# Side-chain swaps in a minibinder against FlhE

The target is the flagellar protein FlhE from Tatumella.

Target sequence: MSRLSRWLSAGLLAVAPALAADITLSKTLAGPALSVRGQWATSQPLVFRGPPEGRIQQTRWFYRLNGPIPAGFQAQLCRGTVCIALDSGRGNTGYFTDAPVSGTFRFSFRVLSGEAIRPQLRVISAGVTISYRQLSAAGQQSAPVKAGATTAVTSGQPF

Starting binder sequence: DEEELERIAEEWFEFMMEMMQEEFGPNFTFRVYRDGQQLQQGQQQNDEELREVFRRALENDLQIEFLPPPPRQ

In silico complex, binder last:
Amino acid sequence: MSRLSRWLSAGLLAVAPALAADITLSKTLAGPALSVRGQWATSQPLVFRGPPEGRIQQTRWFYRLNGPIPAGFQAQLCRGTVCIALDSGRGNTGYFTDAPVSGTFRFSFRVLSGEAIRPQLRVISAGVTISYRQLSAAGQQSAPVKAGATTAVTSGQPF
Amino acid sequence: DEEELERIAEEWFEFMMEMMQEEFGPNFTFRVYRDGQQLQQGQQQNDEELREVFRRALENDLQIEFLPPPPRQ
């Protein structure tokens, strides 16, 4: 019964057609200086925009300091209020998979050591690259966005 | 300052080229966006021109999109 018979009607389900293409988006910025020990230094926002139906499949990052990574260095990549710790200067994560492609990332960095930061430690560059899948062709149209302003709640969720 | 931005853009370019050549091969398509509006489109054929795209995108906080090369038809 469950998928019964008609599938059966499967024809319909089809088919996230193999025609879906992975699309990669990238942004990079100059990172912040870390001038206060123990305090997070946060990057400018990395704002991504994409189709409302797009969902993140993979997220990659990189950052580079102006010198060796010191003991006690910590890095995070946040999307909205959800953050992951970064264990190296480049890597990838599936943690944000299925999140909307549009959204805002920020990096935050700090050094927990009590040592003076000399010379001034700076994150020279930091970048985020995301891939998402978009169905092409197929007359897929974003749902009539206008109707989307439903749950009044949503109006309060710009990332 | 401008020298540092050049260095950052070059690093970004090298990072993406390594990734995109592995994923899409040569001649991938790129597009440049500001707030969802496409400003530019091209194919990877001239590295010098593409480096300039990366520099401009860095300086203006633009988003770069990458896609496979168009099918040979």
């Amino acid at each position: 019964m469950s998928r019964l018979s008609r599938w059966l009607s499967a024809g319909l389900l089809a088919v996230a057609p193999a025609l879906a293409a992975d699309i990669t988006l990238s942004k990079t910025l100059a990172g912040p200086a870390l001038s206060v020990r123990g305090q997070w230094a946060t990057s400018q926002p990395l704002v991504f925009r994409g189709p409302p139906e797009g969902r993140i499949q993979q997220t990659r990052w990189f950052y580079r300091l102006n010198g060796p990574i010191p003991a006690g260095f910590q890095a995070q990549l946040c999307r909205g209020t959800v953050c992951i710790a970064l264990d190296s200067g480049r890597g990838n994560t599936g943690y944000f998979t299925d999140a909307p492609v549009s959204g805002t990332f920020r990096f935050s960095f700090r050094v927990l050591s009590g040592e003076a930061i000399r010379p001034q430690l700076r994150v020279i560059s930091a970048g985020v690259t995301i891939s998402y899948r978009q169905l092409s062709a197929a007359g897929q149209q974003s749902a009539p966005v206008k109707a989307g302003a439903t749950t009044a709640v949503t109006s309060g969720q710009p990332f | 300052d401008e020298e540092e931005l050049e260095r950052i853009a070059e690093e970004w370019f090298e990072f993406m080229m390594e990734m995109m050549q592995e994923e899409f091969g040569p001649n991938f398509t790129f597009r440049v966006y500001r707030d969802g509006q496409q400003l530019q489109q091209g194919q990877q054929q001239n590295d010098e021109e593409l480096r300039e795209v990366f520099r401009r995108a860095l300086e203006n906080d633009l988003q770069i999109e990458f896609l496979p090369p168009p099918p040979r038809q």

All structures and outcomes here are computed predictions, and none has been tested by experiment.

## Design 1

The starting binder, our first template, receives Trp12Phe/Gln63Glu/Leu67Ile/Pro68Ile. Trp12, on its first helix, lies across target residues Ser26 to Thr28, hydrogen-bonding to Ser26 and Thr28. Gln63, on its third strand, touches the target's Leu25, Lys27 and Phe48 and bonds to the Arg49 backbone. Leu67 meets target Ile23, and Pro68 grazes target Asp22.

Predicted binding is greatly reduced, so the template stays. The binder docks differently: Phe12 meets target Phe62, Glu63 forms a salt bridge with target Lys27, and the new isoleucines reach target Leu25 and Thr24. Losing tryptophan's hydrogen bonds may contribute, but no swap is isolated.

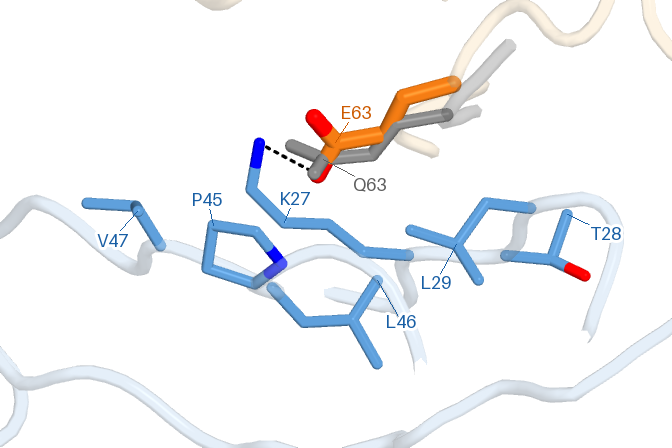
Gln63Glu near target Lys27 and Leu46, with the old binder overlaid on the new pose (old side chain gray, new one orange, target residues blue). Throughout, dashed lines are the polar contacts of just the one model drawn; the text goes by what most predictions agree on, which may be fewer bonds.

## Design 2

Phe66Gln alters the binder's third strand, where Phe66 pairs backbones with target Thr24 and rests its ring against that residue.

The design ranks lower and is dropped. Backbone pairing survives, but the side-chain contact goes, as do those of binder Met20 with target Thr24 and binder Leu58 with target Thr28. Glutamine favors strands less than phenylalanine does and may support this one less well.

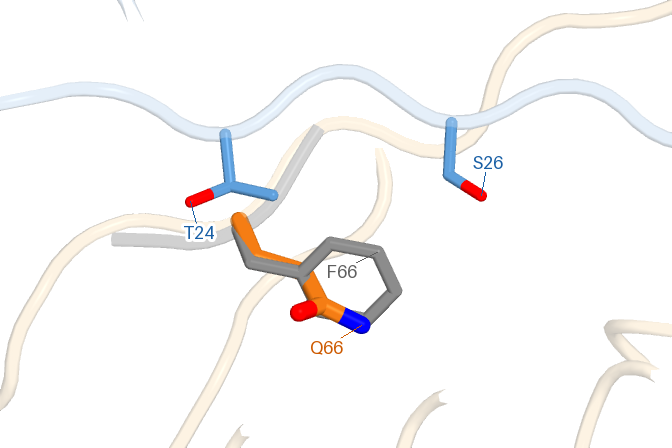
Phe66Gln beside target Thr24 and Ser26.

## Design 3

Next comes Glu11Ser/Phe24Leu/Leu67Phe/Pro68Glu. Glu11, on the first helix, touches target Phe62, forms a salt bridge with target Arg64 and hydrogen-bonds to target Ser125. Binder Phe24 and Pro68 only brush the target around Asp22, while Leu67 meets target Ile23.

This scores far below the template, with no reliable placement of the binder. Serine is short and uncharged and cannot replace the salt bridge, which is one possible cause among several.

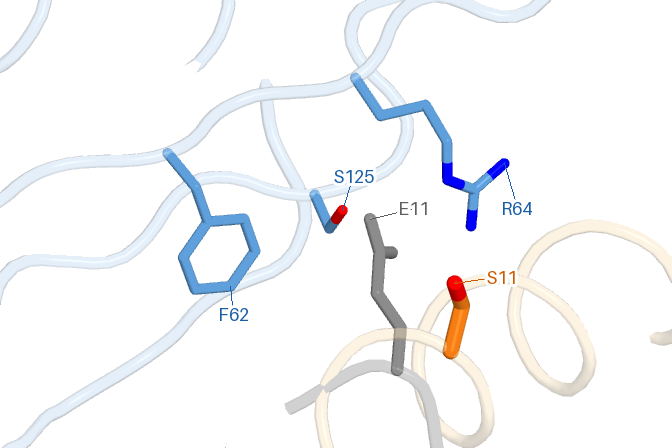
Glu11Ser overlaid on the template's pose, near target Phe62, Arg64 and Ser125.

## Design 4

Phe15Ile/Met20Gln/Ile64Leu/Phe66Tyr changes both helix and strand. Phe15 lies against target Phe62 and Arg90, and Met20 against target Thr24. Ile64 and Phe66 pair with the target backbone at Ser26 and Thr24.

Predicted affinity decreases sharply, and the binder's position becomes uncertain. Removing the ring at 15 while disturbing the strand may be too much, though the effects cannot be separated.

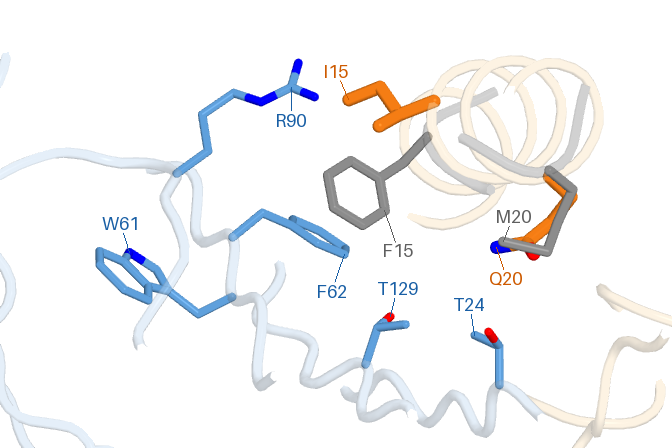
Phe15Ile and Met20Gln overlaid on the template's pose, near target Thr24, Phe62 and Arg90.

## Design 5

The swaps are Glu11Tyr/Asp35Tyr/Leu58Ser/Gln63Tyr. Glu11 and the loop residue Asp35 form salt bridges with target Arg64 and Arg49, respectively. Leu58, on the second helix, touches target Thr28 and Leu29, and Gln63 sits against target Leu25, Lys27 and Phe48.

The design ranks far lower, and no dependable complex emerges. Trading acids for bulky neutral rings plausibly suits these arginines poorly, but any of the swaps could be responsible.

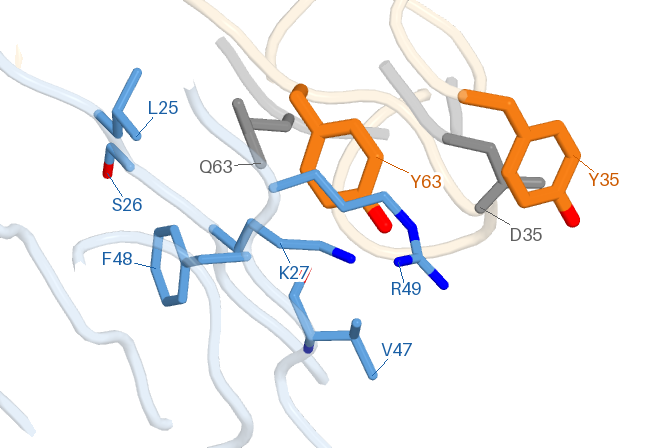
Gln63Tyr and Asp35Tyr overlaid on the template's pose, near target Leu25, Lys27, Phe48 and Arg49.

## Design 6

Leu58Met replaces the branched second-helix side chain touching target Thr28 and Leu29 with a flexible, unbranched one.

The binder is predicted to bind much more weakly, and the template stands. Met58 keeps Thr28 but loses Leu29. That small difference does not explain so large a drop.

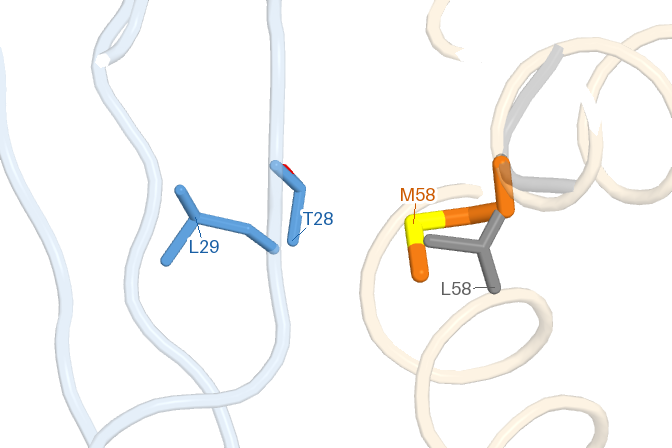
Leu58Met by target Thr28 and Leu29, with the old binder overlaid on the new pose.

## Design 7

Glu18Asp shortens a first-helix acid that forms a salt bridge with target Arg90.

Predicted binding is essentially unchanged, and the template keeps Glu18. Asp18 has no lasting contact with the target, so this salt bridge appears dispensable, as solvent-exposed ones often are.

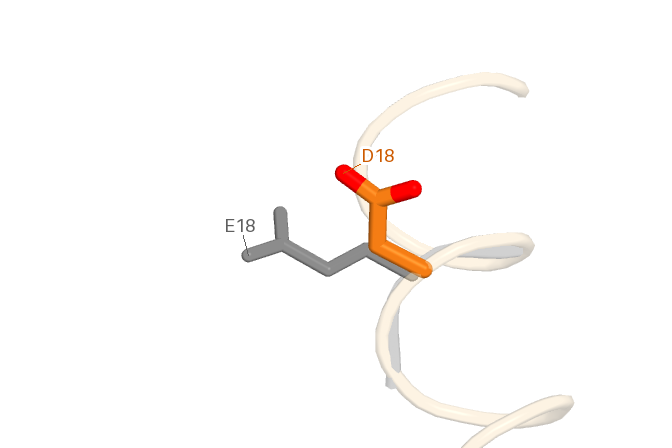
Glu18Asp, with the old binder overlaid on the new pose and no target residue close enough to draw.

## Design 8

Glu11Tyr now appears alone, replacing the helix acid that engages target Phe62, Arg64 and Ser125.

It scores far below the template, and the binder cannot be placed with confidence. This swap alone could therefore account for design 5. The site probably needs a carboxylate that reaches both Arg64 and Ser125, something neither tyrosine nor serine offers.

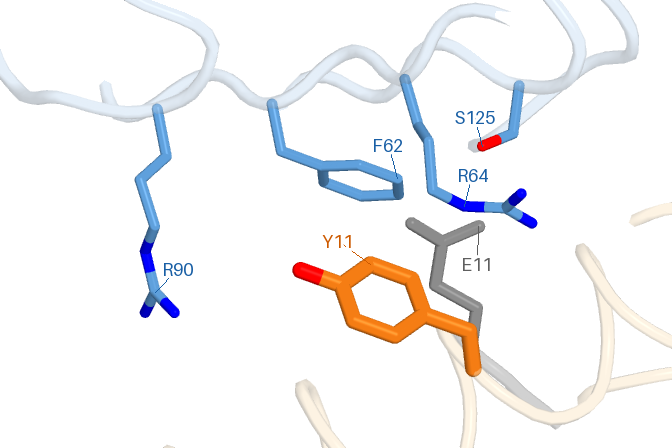
Glu11Tyr overlaid on the template's pose, near target Phe62, Arg64 and Ser125.

## Design 9

Ile64Val trims a carbon from the strand residue whose backbone pairs with target Ser26.

Predicted affinity decreases, so Ile64 stays. Val64 makes the same backbone pairing, leaving the loss unexplained by target contacts. Isoleucine's shape may matter for packing within the binder.

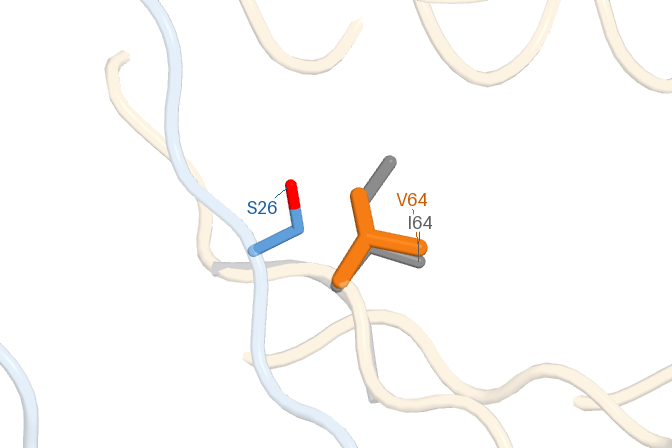
Ile64Val opposite target Ser26.

## Design 10

This design carries Trp12Tyr/Thr29Pro/Leu58Phe/Leu67Ile. Trp12 covers target Ser26 to Thr28, Leu58 touches target Thr28 and Leu29, and Leu67 meets target Ile23. Thr29, in the binder's first strand, has no regular target contact.

It ranks far lower and is set aside. Tyr12 keeps the hydrogen bond to target Ser26 but not the one to Thr28. Phe58 additionally reaches target Ala30, and Ile67 loses contact. Proline lacks a backbone NH and could also disrupt the binder's own sheet, so the cause remains open.

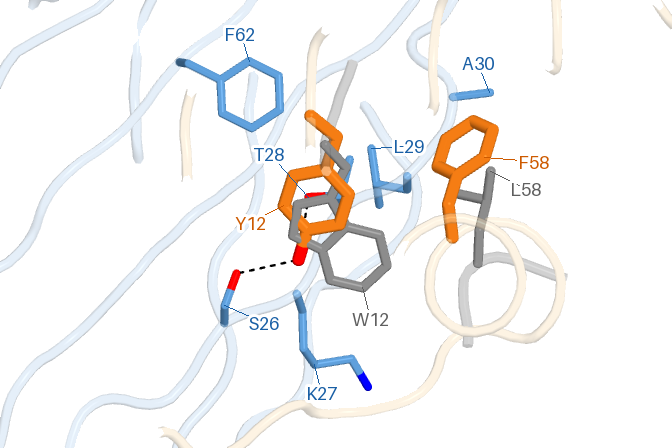
Trp12Tyr and Leu58Phe along target Ser26 to Ala30, with target Phe62 nearby.

## Design 11

Phe66Ile puts a branched aliphatic side chain where the binder's ring rests on target Thr24.

The design scores about level with the template, which retains Phe66. As with glutamine, backbone pairing persists and the side-chain contact disappears, so that contact seems inessential. Isoleucine's strong preference for strands may be what distinguishes it.

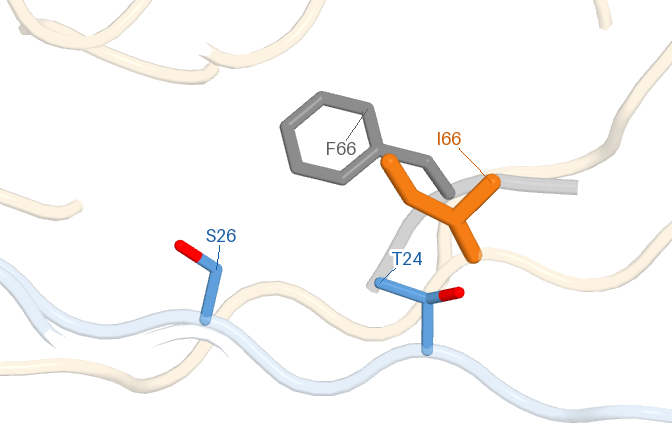
Phe66Ile beside target Thr24 and Ser26.

## Design 12

Met19Asn changes a first-helix residue lying against target Arg60 and Thr129.

Predicted binding is severely reduced, with no trustworthy docking, and Met19 stays. Arginine's stem offers a nonpolar surface, and a short, polar asparagine probably cannot cover it as a large hydrophobic side chain can.

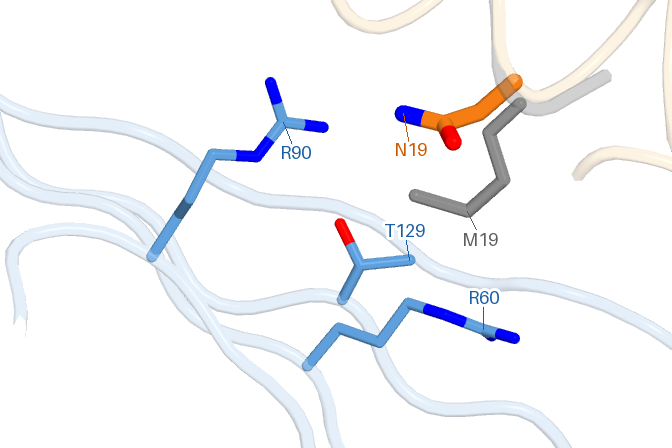
Met19Asn overlaid on the template's pose, near target Arg60, Arg90 and Thr129.

## Design 13

Phe66Met returns to the strand position paired with, and leaning on, target Thr24.

This version is predicted to bind more weakly and is not kept. Met66 retains only the backbone pairing, just as Gln66 and Ile66 do, so that contact cannot separate them. Strand preference may matter more here than hydrophobicity alone.

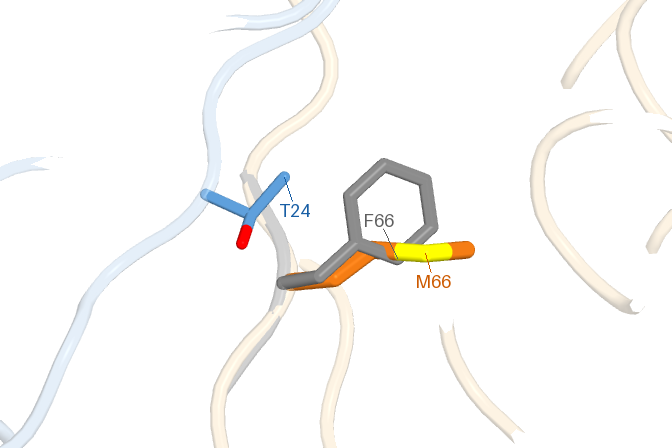
Phe66Met by target Thr24, with the old binder overlaid on the new pose.

## Design 14

Met16Asn changes the first-helix residue that rests against target Ser26 and Thr129.

Predicted affinity increases, and this design becomes the template. Asn16 hydrogen-bonds to both residues, whose hydroxyl groups likely suit an amide better than a greasy methionine. Binder Phe15 gains target Arg60 and Trp61, and binder Phe24 settles against target Asp22. Meanwhile, binder Met19 leaves target Thr129, and Leu58 leaves target Thr28 and Leu29. Compare design 12: the same substitution a helical turn away faces different chemistry.

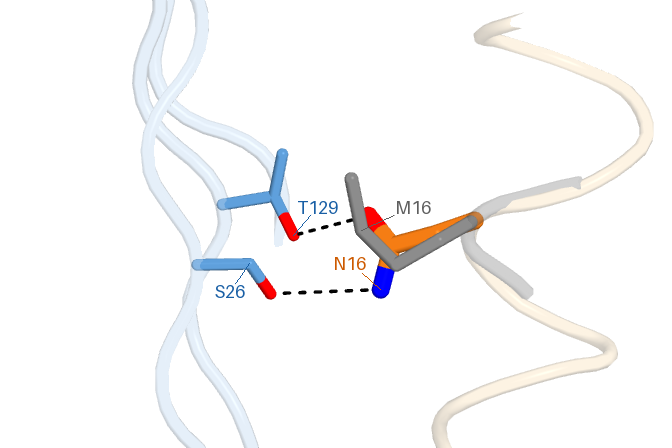
Met16Asn by target Ser26 and Thr129, with the old binder overlaid on the new pose.

## Design 15

On the Asn16 template, Leu67Tyr enlarges the third-strand residue touching target Ile23.

The result ranks lower, so Leu67 remains. Tyr67 still meets Ile23, while binder Phe24 loses target Asp22 and Met19 regains target Thr129. The ring may nudge the interface, but these shifts do not clearly explain the loss.

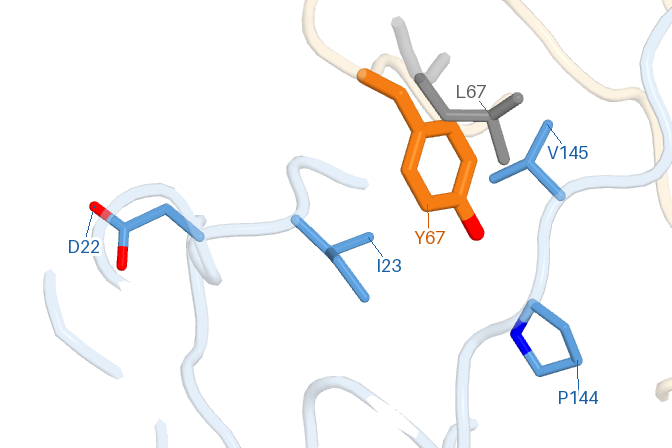
Leu67Tyr near target Asp22, Ile23, Pro144 and Val145.

## Design 16

Ile8Tyr alters a first-helix residue nestled among target Ala30, Ile124 and Ser125.

The binder is predicted to bind far more weakly and has no well-defined position, so the template holds. This largely nonpolar patch probably accommodates a compact aliphatic group better than a long side chain with a polar tip.

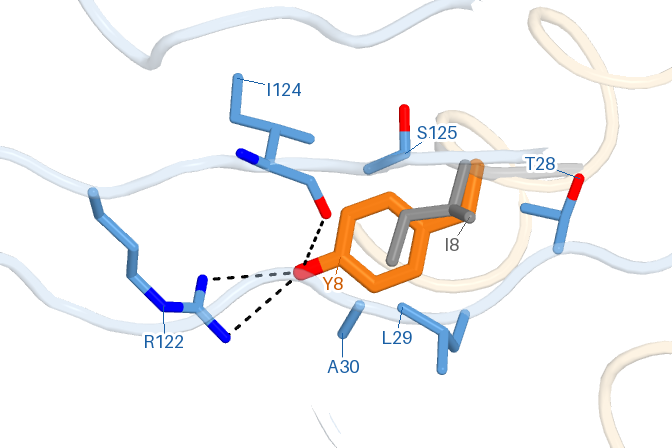
Ile8Tyr near target Ala30, Ile124 and Ser125.

## Design 17

Glu23Lys reverses a charge late in the first helix. Glu23 forms a salt bridge with target Arg60 in the starting binder, but in the current template it only skims Arg60 and Thr24.

Predicted binding is about the same, and the swap is not adopted. Lys23 gains a salt bridge to target Asp22 and a hydrogen bond to target Thr24. With oppositely charged target residues nearby, this position apparently accepts either charge.

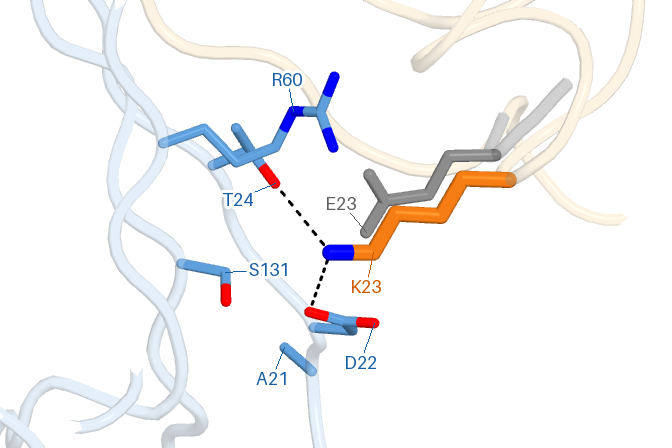
Glu23Lys near target Asp22, Thr24 and Arg60.

## Design 18

Ile8Arg/Glu11Ser/Phe15Trp/Phe24Met runs along the first helix. Ile8 sits by target Ala30, Ile124 and Ser125, and Glu11 bonds to target Arg64 and Ser125. Phe15 touches target Arg60, Trp61, Phe62 and Arg90, and Phe24 touches target Asp22 and Thr24.

The design scores far below the template, without a credible docking arrangement. Positions 8 and 11 have each proved sensitive alone and may explain this, so it says little about tryptophan at 15 or methionine at 24.

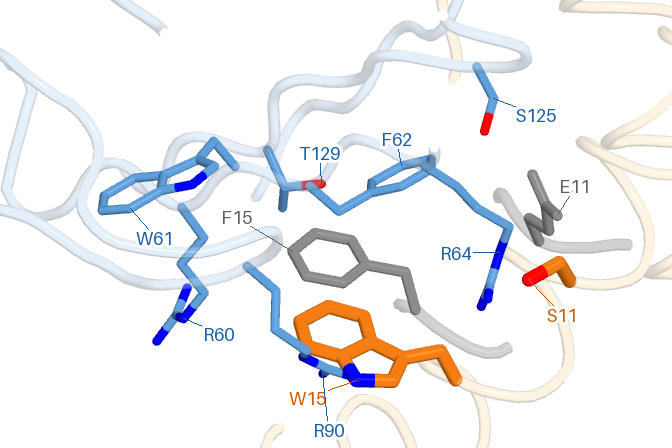
Phe15Trp and Glu11Ser overlaid on the template's pose, near target Arg60, Phe62, Arg64 and Ser125.

## Design 19

The swaps are Met19Phe/Phe24Tyr/Arg56Glu/Glu65Ala. On the first helix, Met19 touches target Arg60, and Phe24 touches target Asp22 and Thr24. Arg56, on the second helix, meets target Phe159, while Glu65, on the third strand, lies against target Ile23 and Leu25.

Predicted binding is improved, and all these swaps carry forward. Phe19 keeps a large hydrophobic group against Arg60. Tyr24 preserves the ring's contacts and adds hydrogen bonds to the target's Asp22 backbone and to Thr24. Glu56 has no persistent target contact, and Ala65 only brushes target Thr24 and Leu25. The new hydrogen bonds are a plausible source of the gain, but no swap can be credited individually.

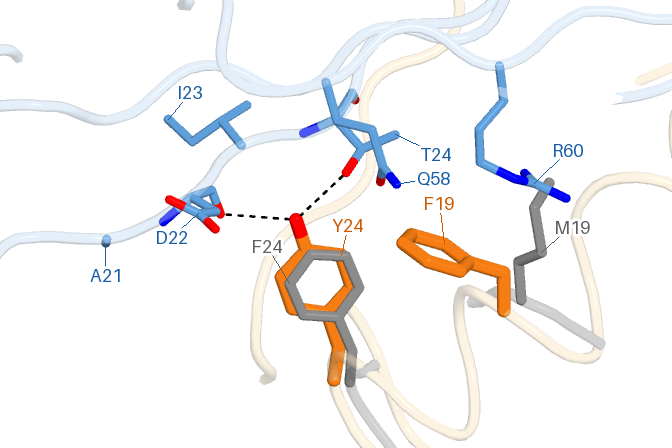
Phe24Tyr and Met19Phe near target Asp22, Thr24 and Arg60.

## What the predictions favor

Design 19 is the best overall. It carries Met16Asn/Met19Phe/Phe24Tyr/Arg56Glu/Glu65Ala, ranks higher than the starting binder and has a confidently predicted interface.

Final binder sequence: DEEELERIAEEWFEFNMEFMQEEYGPNFTFRVYRDGQQLQQGQQQNDEELREVFREALENDLQIAFLPPPPRQ

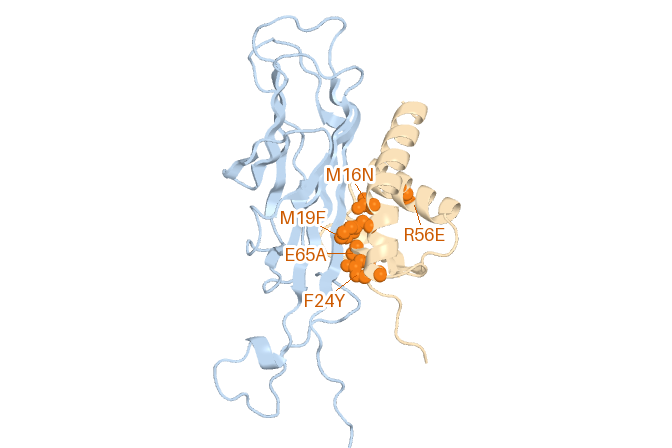
The final complex, with the target pale blue, the binder pale orange and side chains that differ from the start as orange spheres.

The predictions favor a binder that pairs a strand with target Thr24 to Ser26 and lays a helix alongside. On that helix, single swaps support a compact hydrophobe at 8 for target Ala30 and Ile124, glutamate at 11 for target Arg64 and Ser125, asparagine at 16 for target Ser26 and Thr129, and a large hydrophobe at 19 for target Arg60. Binder Trp12, Phe15 and Tyr24 also make extensive contact, though those positions change only in combination with others.

On the binder's strand, the predictions favor isoleucine at 64, phenylalanine or isoleucine at 66, and leucine at 67 against target Ile23. Binder Asp35 and Asp61 complement target Arg49 and Lys27, but neither is tested alone. Positions 18 and 23 tolerate the swaps tried.

The changes to avoid, by these predictions, are tyrosine at binder positions 8, 11 or 67, asparagine at 19, valine at 64, glutamine or methionine at 66, and, for unclear reasons, methionine at 58.